User: The target is a hemagglutinin from Bacteroidales: MGTYTLIGPMSIGALNKAERLNLLKRFMALMPGTTQGGGGDDGDGEGGSPLSAATEGVPALNISAEQVEQMNTLIDQMSELTMQATSAAETPEMQQLEADRDVAANYIVRRIADYDRLPLATEREAARRLEPVVRPYAGIASLPVSQETEVIRGLAADLAKPDLADDVTTLGLAPYIAEMQRLNEAYAQLAAQRDKERSARTGTPDSKTLAAQAQDLLDDMCALANASSLLEPSDEATTFIREANYLFAQVRTAYKQRSKGTTTADGDAADDTPAPEA

The starting minibinder is: SSQKKQFYLMLQSILVLVKKNPGKIVDAKDKLFEIFKSNDVSVEEAEEALKNAIEKAKKLKFPEKTLEQFKDLLRDVFKEFIESKSDDDDDDD

Folding the sequences together gives this model.
């Protein structure tokens, strides 16, 4: 049985931004001749290995200096977007929309949940029928802001089902549901516009585009290392392949532990196969 | 199967190197033949893998000259592989 040790495929699409950045940085640190790290531009001055890889490439792996520079540029751009996101404050308008959507969502949920306090029997029965629908949304305003947008979309969609329309009308909730949706989409639009403006100001593609470009380059670098080990075996290629597989296994294991704790994650559909193995 | 996945990974990897450095085509011929033999690949699996590799090369937009050289390489490897299987089968009587 002829056995070759090769780097298997590694999908980064399902990873969060910090996980992608960590994986890519560690992957590049495995390149032969990069023992003095310090991504270029970090302030260690004119360190040796990263500048050498950027000018000479990694010949043992058939990886060009251009490819090394491309990946380091992607890593720097991803790092900048991550730092901007953690340090950026919401505008006063975004803060107000967030507060207002919380008020609207809480009003709708509480109006239905307090059905025993409604004095008109027709309203009380309508709210009682709606209560199971809104029960999962209790506590919606306590969610992290990034999750709340999708949860409010879900609440609005559940209440828009045709078999609930009479009950919604009986409680007079249609205008409140419409206002909640308007506020939620206005917030989402401002958040998306802010992200676009930051990307445009830096000349940096958005996070989704950067992840796709990094995925393509990672796949190419892994393929070049594999082909190098097959056609021109070397200790450098063997060591790199072993260490890359170990890194990928570590990242897959950490991802599986994180996603196992998220039983209702919509993100399971973002990348269905983040690294299933036999 | 795990062998089939590894076999495709080897072909894909060599394809990427050949695209980047067409001068490696000659070095790849004997290694590809060795990979087919050592992975105990059926004739049907080898034929499917070669068709997939050619389609992938087209999607990667290989220069036309490099694509023709790659096709010729694959035909030579497949021909030698088929001949090696026929020799093995002749001894079953």
């Amino acid at each position: 049985m002829g056995t070759y040790t090769l780097i298997g495929p590694m999908s980064i699409g399902a990873l969060n931004k910090a996980e992608r950045l960590n994986l890519l940085k560690r992957f590049m640190a495995l390149m032969p001749g990069t023992t003095q790290g310090g991504g270029g531009d970090d302030g260690d001055g004119e360190g040796g290995s990263p500048l050498s890889a950027a000018t000479e490439g990694v010949p043992a792996l058939n990886i060009s200096a251009e490819q090394v520079e491309q990946m380091n540029t992607l890593i720097d751009q991803m790092s900048e977007l991550t730092m901007q996101a953690t340090s950026a404050a919401e505008t006063p308008e975004m803060q107000q929309l967030e507060a207002d959507r919380d008020v609207a969502a809480n009003y709708i949920v509480r109006r239905i949940a307090d059905y025993d306090r409604l004095p008109l029997a027709t309203e009380r029965e309508a709210a009682r029928r709606l209560e199971p629908v809104v029960r999962p949304y209790a506590g919606i305003a306590s969610l992290p802001v990034s999750q709340e947008t999708e949860v409010i979309r879900g609440l609005a969609a559940d209440l828009a089902k045709p078999d609930l329309a009479d009950d919604v009308t009986t409680l007079g909730l249609a205008p409140y549901i419409a206002e909640m949706q308007r506020l939620n989409e206005a917030y989402a639009q401002l958040a998306a516009q802010r992200d676009k403006e930051r990307s445009a100001r830096t000349g940096t593609p958005d996070s989704k585009t950067l992840a796709a470009q990094a995925q393509d380059l990672l796949d190419d670098m892994c393929a070049l290392a594999n082909a190098s080990s097959l056609l021109e075996p070397s200790d450098e290629a063997t060591t790199f392949i072993r260490e890359a597989n170990y890194l990928f296994a570590q990242v897959r294991t950490a991802y599986k532990q994180r996603s196992k704790g998220t039983t209702t994650a919509d993100g399971d559909a973002a990348d269905d196969t983040p690294a299933p193995e036999a | 199967s795990s062998q089939k996945k590894q076999f495709y990974l080897m072909l894909q990897s060599i394809l990427v190197l050949v695209k980047k450095n067409p001068g490696k085509i000659v070095d790849a011929k004997d290694k590809l033949f060795e990979i087919f033999k050592s992975n105990d690949v059926s004739v049907e699996e080898a034929e499917e893998a070669l068709k997939n590799a050619i389609e992938k090369a087209k999607k990667l937009k290989f220069p036309e000259k490099t694509l023709e050289q790659f096709k010729d390489l694959l035909r030579d490897v497949f021909k030698e592989f088929i001949e090696s299987k026929s020799d093995d089968d002749d001894d079953d009587d």

Where do they meet?

Reply: Two binder helices cover the target's helical Ala223, Leu224, Ala227 and Leu230, reaching its loop residues Tyr4, Leu6, Asn62 and Leu231's helical flank. Every structure and outcome here is a prediction, with no affinity measurement behind it. Mutations are always in the binder, and each trial is compared with the reference, the best design so far.

User: The first trial is Q3M, S13F and D27W. Gln3 grazes target Met1, Asp27 lies near the like-charged Glu232, and Ser13 rests on Ala223 and Ala227 while hydrogen-bonding to Asn226.

Reply: It is far less likely to bind, by the model, and no reliable pose emerges. Phenylalanine may be too bulky for serine's close fit, though the mutations cannot be separated.

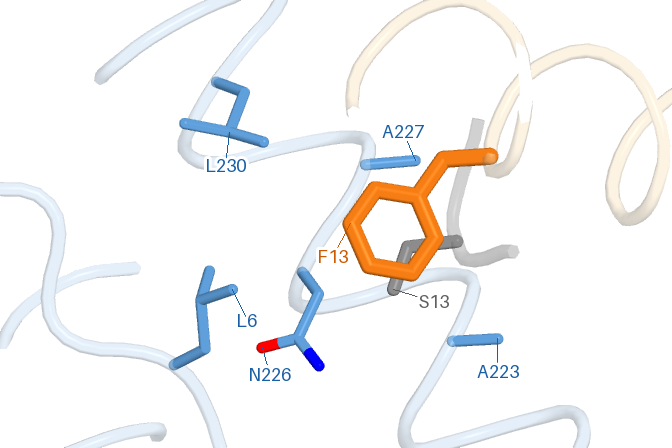
S13F near target Ala223, Asn226 and Ala227, with the old side chain gray, the new orange and target residues blue. Here and below, any dashes link polar atoms that lie close in one sampled model; the text follows the consensus of the predictions, so the two can differ.

User: What about L9M, L17V and I35M? Leu9 touches target Leu6, Leu17 lies against Asn62, Leu224 and Ala227, and Ile35 brushes Tyr4 and Leu230.

Reply: The set is predicted to be strongly deleterious, leaving the placement uncertain. Shorter valine may fail to fill leucine's space.

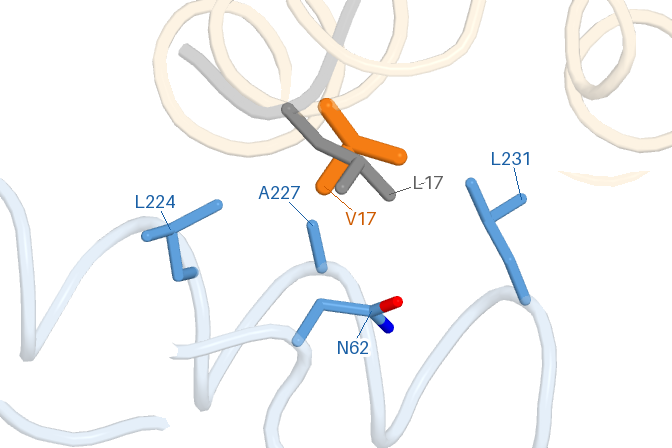
L17V with target Asn62, Leu224 and Ala227.

User: Next are L9F, S13N and K20N. Leu9 and Ser13 sit as before; Lys20 hydrogen-bonds to target Ser64 and Gln67 and leans on Leu224.

Reply: These are predicted to be neutral. Phe9 adds target Pro9, while Asn13 and Asn20 lose their predecessors' hydrogen bonds. New packing, including binder Ala28 against target Leu231, may compensate.

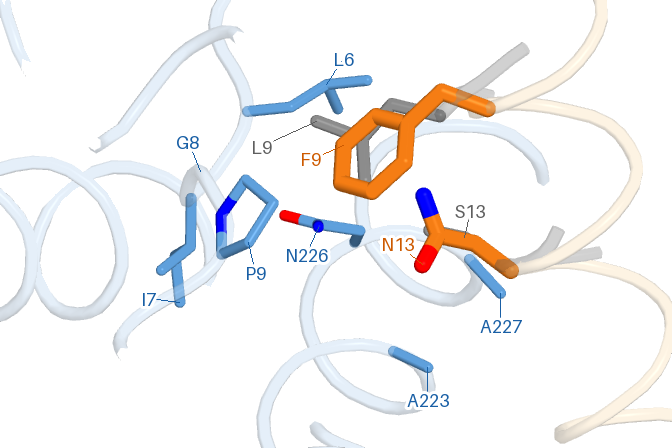
S13N and L9F with target Leu6, Pro9, Ala223 and Asn226.

User: And L17Q, E34F and S38N? Leu17 covers target Leu224 and Ala227, Glu34 skims Tyr4, and Ser38 shares a backbone hydrogen bond with Gly2.

Reply: This underperforms badly in silico, with no dependable pose. A polar amide at 17 probably suits that nonpolar patch poorly.

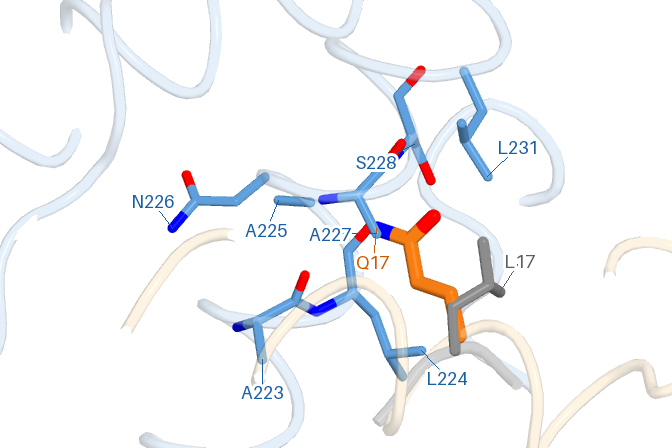
L17Q, overlaid on the reference pose, with target Leu224 and Ala227.

User: How about M10A, V16I and A28I? Met10 contacts target Tyr4, Leu6 and Leu230; Val16 meets Asp220, Ala223 and Leu224; Ala28 hardly reaches Leu231.

Reply: The variant is superior by the score and becomes the reference, carrying all three forward. Ala10 retains only Tyr4, Ile16 keeps valine's partners, and Ile28 settles against Leu231. Binder Ile14 shifts from target Leu230 to Leu231, and binder Lys20 trades its hydrogen bonds for a salt bridge with target Asp220. Fuller hydrophobic coverage of Leu231 plausibly helps, but no mutation is isolated.

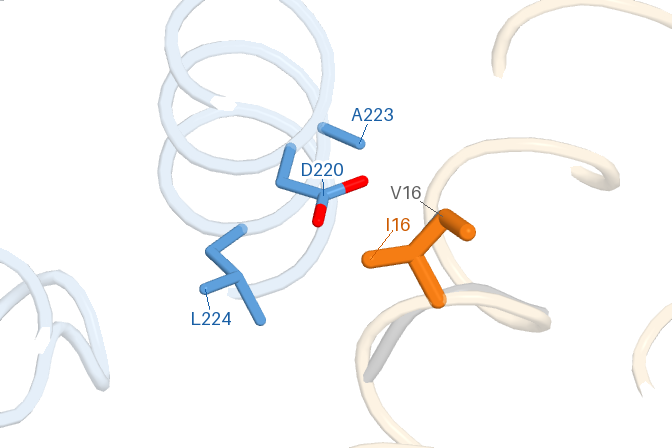
V16I with target Asp220, Ala223 and Leu224.

User: Now S13N, N39L and D90A. Ser13 hydrogen-bonds to target Asn226, Asn39 to Tyr4, and Asp90 has no lasting partner.

Reply: Binding is predicted to be much weaker. Both new interface side chains still touch the target but lose those bonds, and binder Ala10 leaves target Tyr4. S13N was tolerated earlier, so the combination or the changed background may be responsible.

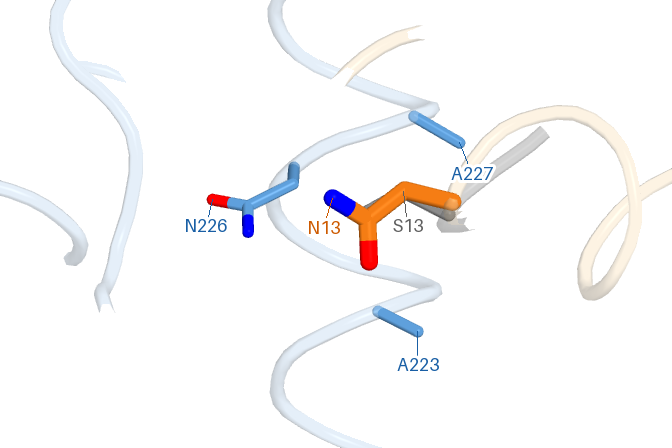
S13N with target Ala223, Asn226 and Ala227.

User: What of Q3E, S13E and S38A? Gln3 brushes target Met1 and Gly2, Ser38 bonds to their backbone, and Ser13 sits against Ala223, Asn226 and Ala227.

Reply: The result is far inferior by the score, without a trustworthy pose. Burying glutamate's charge against the target helix could be costly.

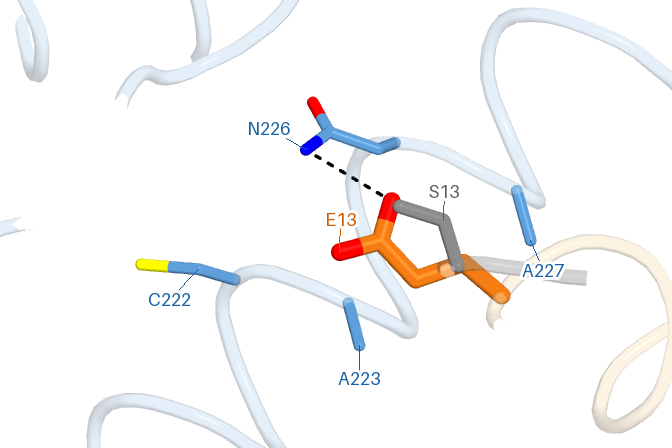
S13E with target Ala223, Asn226 and Ala227.

User: Then K20Q, S38V and D92N? Lys20 pairs with target Asp220 and touches Leu224, Ser38 bonds to the Met1 and Gly2 backbone, and Asp92 makes no stable contact.

Reply: This design is predicted to bind more tightly, so all three enter the reference. Gln20 keeps Leu224 and exchanges the salt bridge for hydrogen bonds to Gln67 and the Asn62 backbone. Val38 rests on Gly2 and Tyr4, while Asn92 stays uninvolved. Glutamine's amide and valine's nonpolar surface may both contribute.

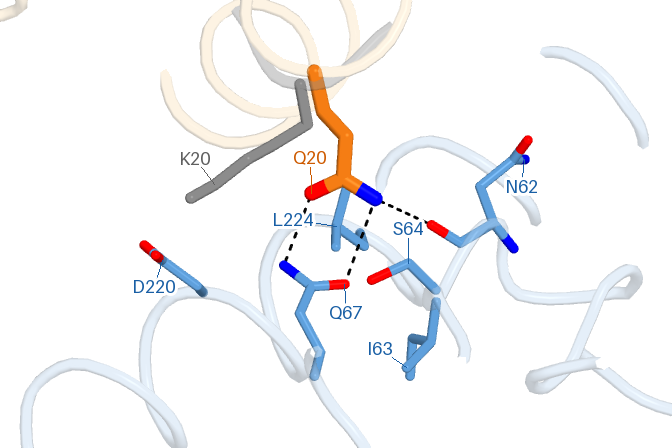
K20Q with target Asn62, Gln67, Asp220 and Leu224.

User: Consider L9F, I28S and N39V. Leu9 touches target Leu6, Ile28 covers Leu231, and Asn39 packs and hydrogen-bonds with Tyr4.

Reply: They underperform in silico. Phe9 adds target Gly8, Ser28 still meets Leu231, and Val39 touches Tyr4 without bonding. Binder Ser13 also loses packing with target Asn226 and Ala227. Serine at 28 probably shields Leu231 less well than isoleucine.

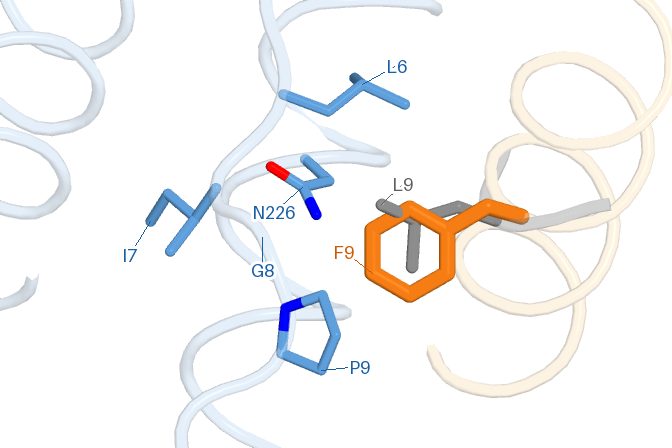
L9F with target Leu6 and Gly8.

User: What happens with Q6H, I16A and L17E? Gln6 bonds to the backbone of target Tyr4, while Ile16 and Leu17 cover Ala223, Leu224 and Ala227.

Reply: Binding becomes much less likely, by the model, and the pose is unresolved. Shrinking one hydrophobic side chain and charging its neighbor probably undermines the central packing.

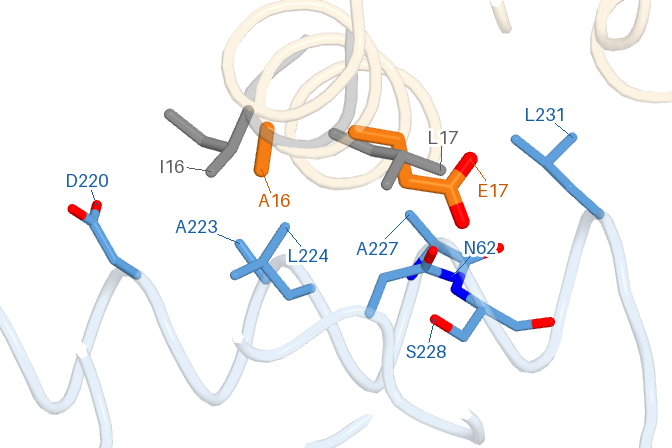
L17E and I16A, overlaid on the reference pose, with target Ala223, Leu224 and Ala227.

User: And L9F, A10P and V38Q? Leu9 meets target Leu6, Ala10 meets Tyr4, and Val38 lies on Gly2 and Tyr4.

Reply: The predicted effect is severely deleterious. Phe9 and Pro10 touch Leu6, but Gln38 disengages, and binder Gln6 loses target Tyr4 and Leu6. Proline lacks a backbone amide hydrogen and may distort the helix.

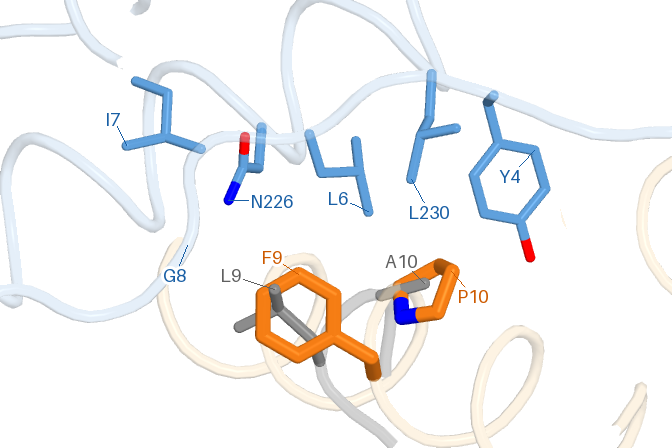
L9F and A10P with target Tyr4 and Leu6.

User: Next, A10F, L17M and N39K. Ala10 and Asn39 contact target Tyr4; Leu17 contacts Asn62, Leu224 and Ala227.

Reply: This variant is predicted to bind far more weakly. Met17 preserves leucine's partners, but Phe10 moves to Leu230 and Lys39 loses Tyr4. Binder Ser13 no longer bonds to target Asn226. The large ring may displace the helix.

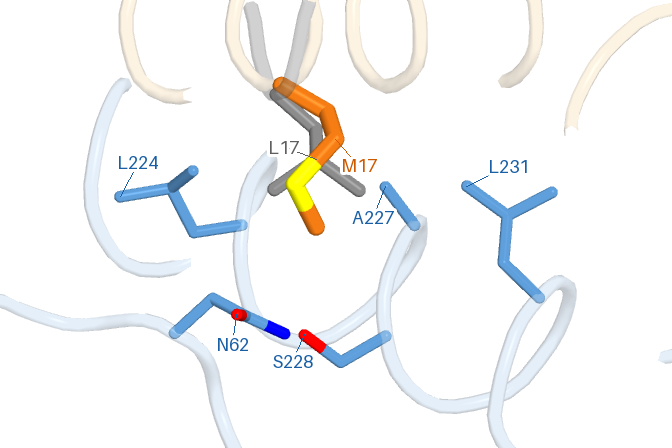
L17M with target Asn62, Leu224 and Ala227.

User: How do I14V, K31M and N39G fare? Ile14 and Lys31 both touch target Leu231, and Asn39 bonds to Tyr4.

Reply: They are about level by the score, so the reference stays. Val14 only grazes Ala227, Gly39 disengages, and binder Gln6 and Ser13 lose their hydrogen bonds. Met31 spreads across target Ala227, Leu230 and Leu231, perhaps offsetting those losses.

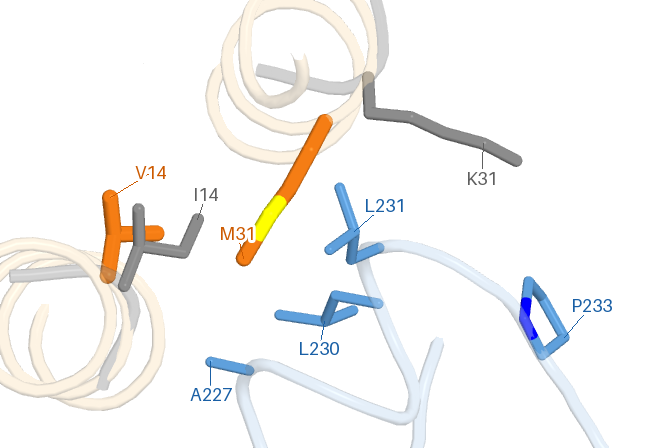
K31M and I14V with target Ala227, Leu230 and Leu231.

User: What about Q20F, N21H and V38D? Gln20 bonds to target Asn62 and Gln67, Asn21 skims Asn62, and Val38 rests on Gly2 and Tyr4.

Reply: The predicted effect is neutral. Phe20 lies against Asp220 and Leu224, and Asp38 touches Met1. His21 takes over the bond to the Asn62 backbone, which may make up for losing glutamine.

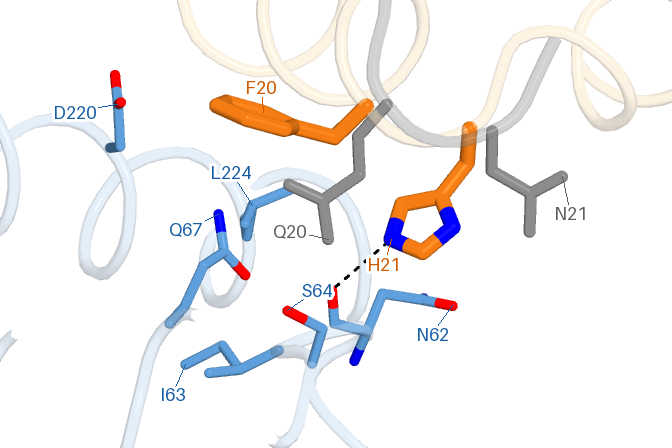
Q20F and N21H with target Asn62, Gln67, Asp220 and Leu224.

User: Which design is best overall?

Reply: The one carrying M10A, V16I, K20Q, A28I, S38V and D92N, which far outperforms the start in silico: SSQKKQFYLALQSILILVKQNPGKIVDIKDKLFEIFKVNDVSVEEAEEALKNAIEKAKKLKFPEKTLEQFKDLLRDVFKEFIESKSDDDDDND

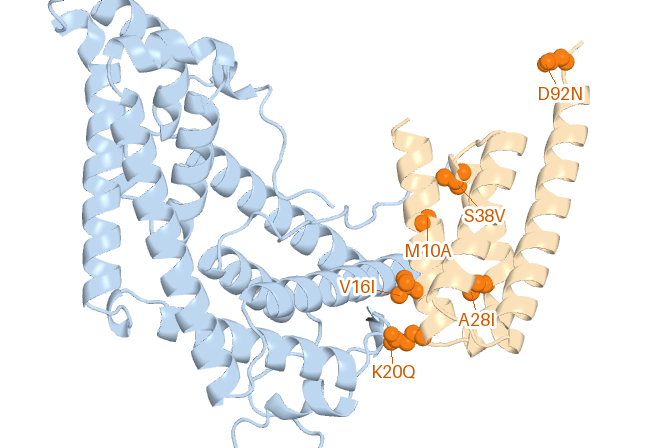
The final complex, target pale blue and binder pale orange, with side chains that differ from the start as orange spheres.

User: So what does this target want from a binder?

Reply: The predictions favor a hydrophobic center: binder Ile16 and Leu17 over target Ala223, Leu224 and Ala227, and binder Ile14 and Ile28 against target Leu231. They also favor small binder residues at 10 and 13, with serine at 13 bonding to target Asn226.

At the edges, binder Gln20 bonds to target Asn62 and Gln67, while binder Gln6, Val38 and Asn39 hold target Tyr4. Positions 20, 38 and 39 tolerate some alternatives.

The changes to avoid are replacing Leu17, a ring or charge at 13, and proline or phenylalanine at 10. These always came with other mutations, so each warning is an inference.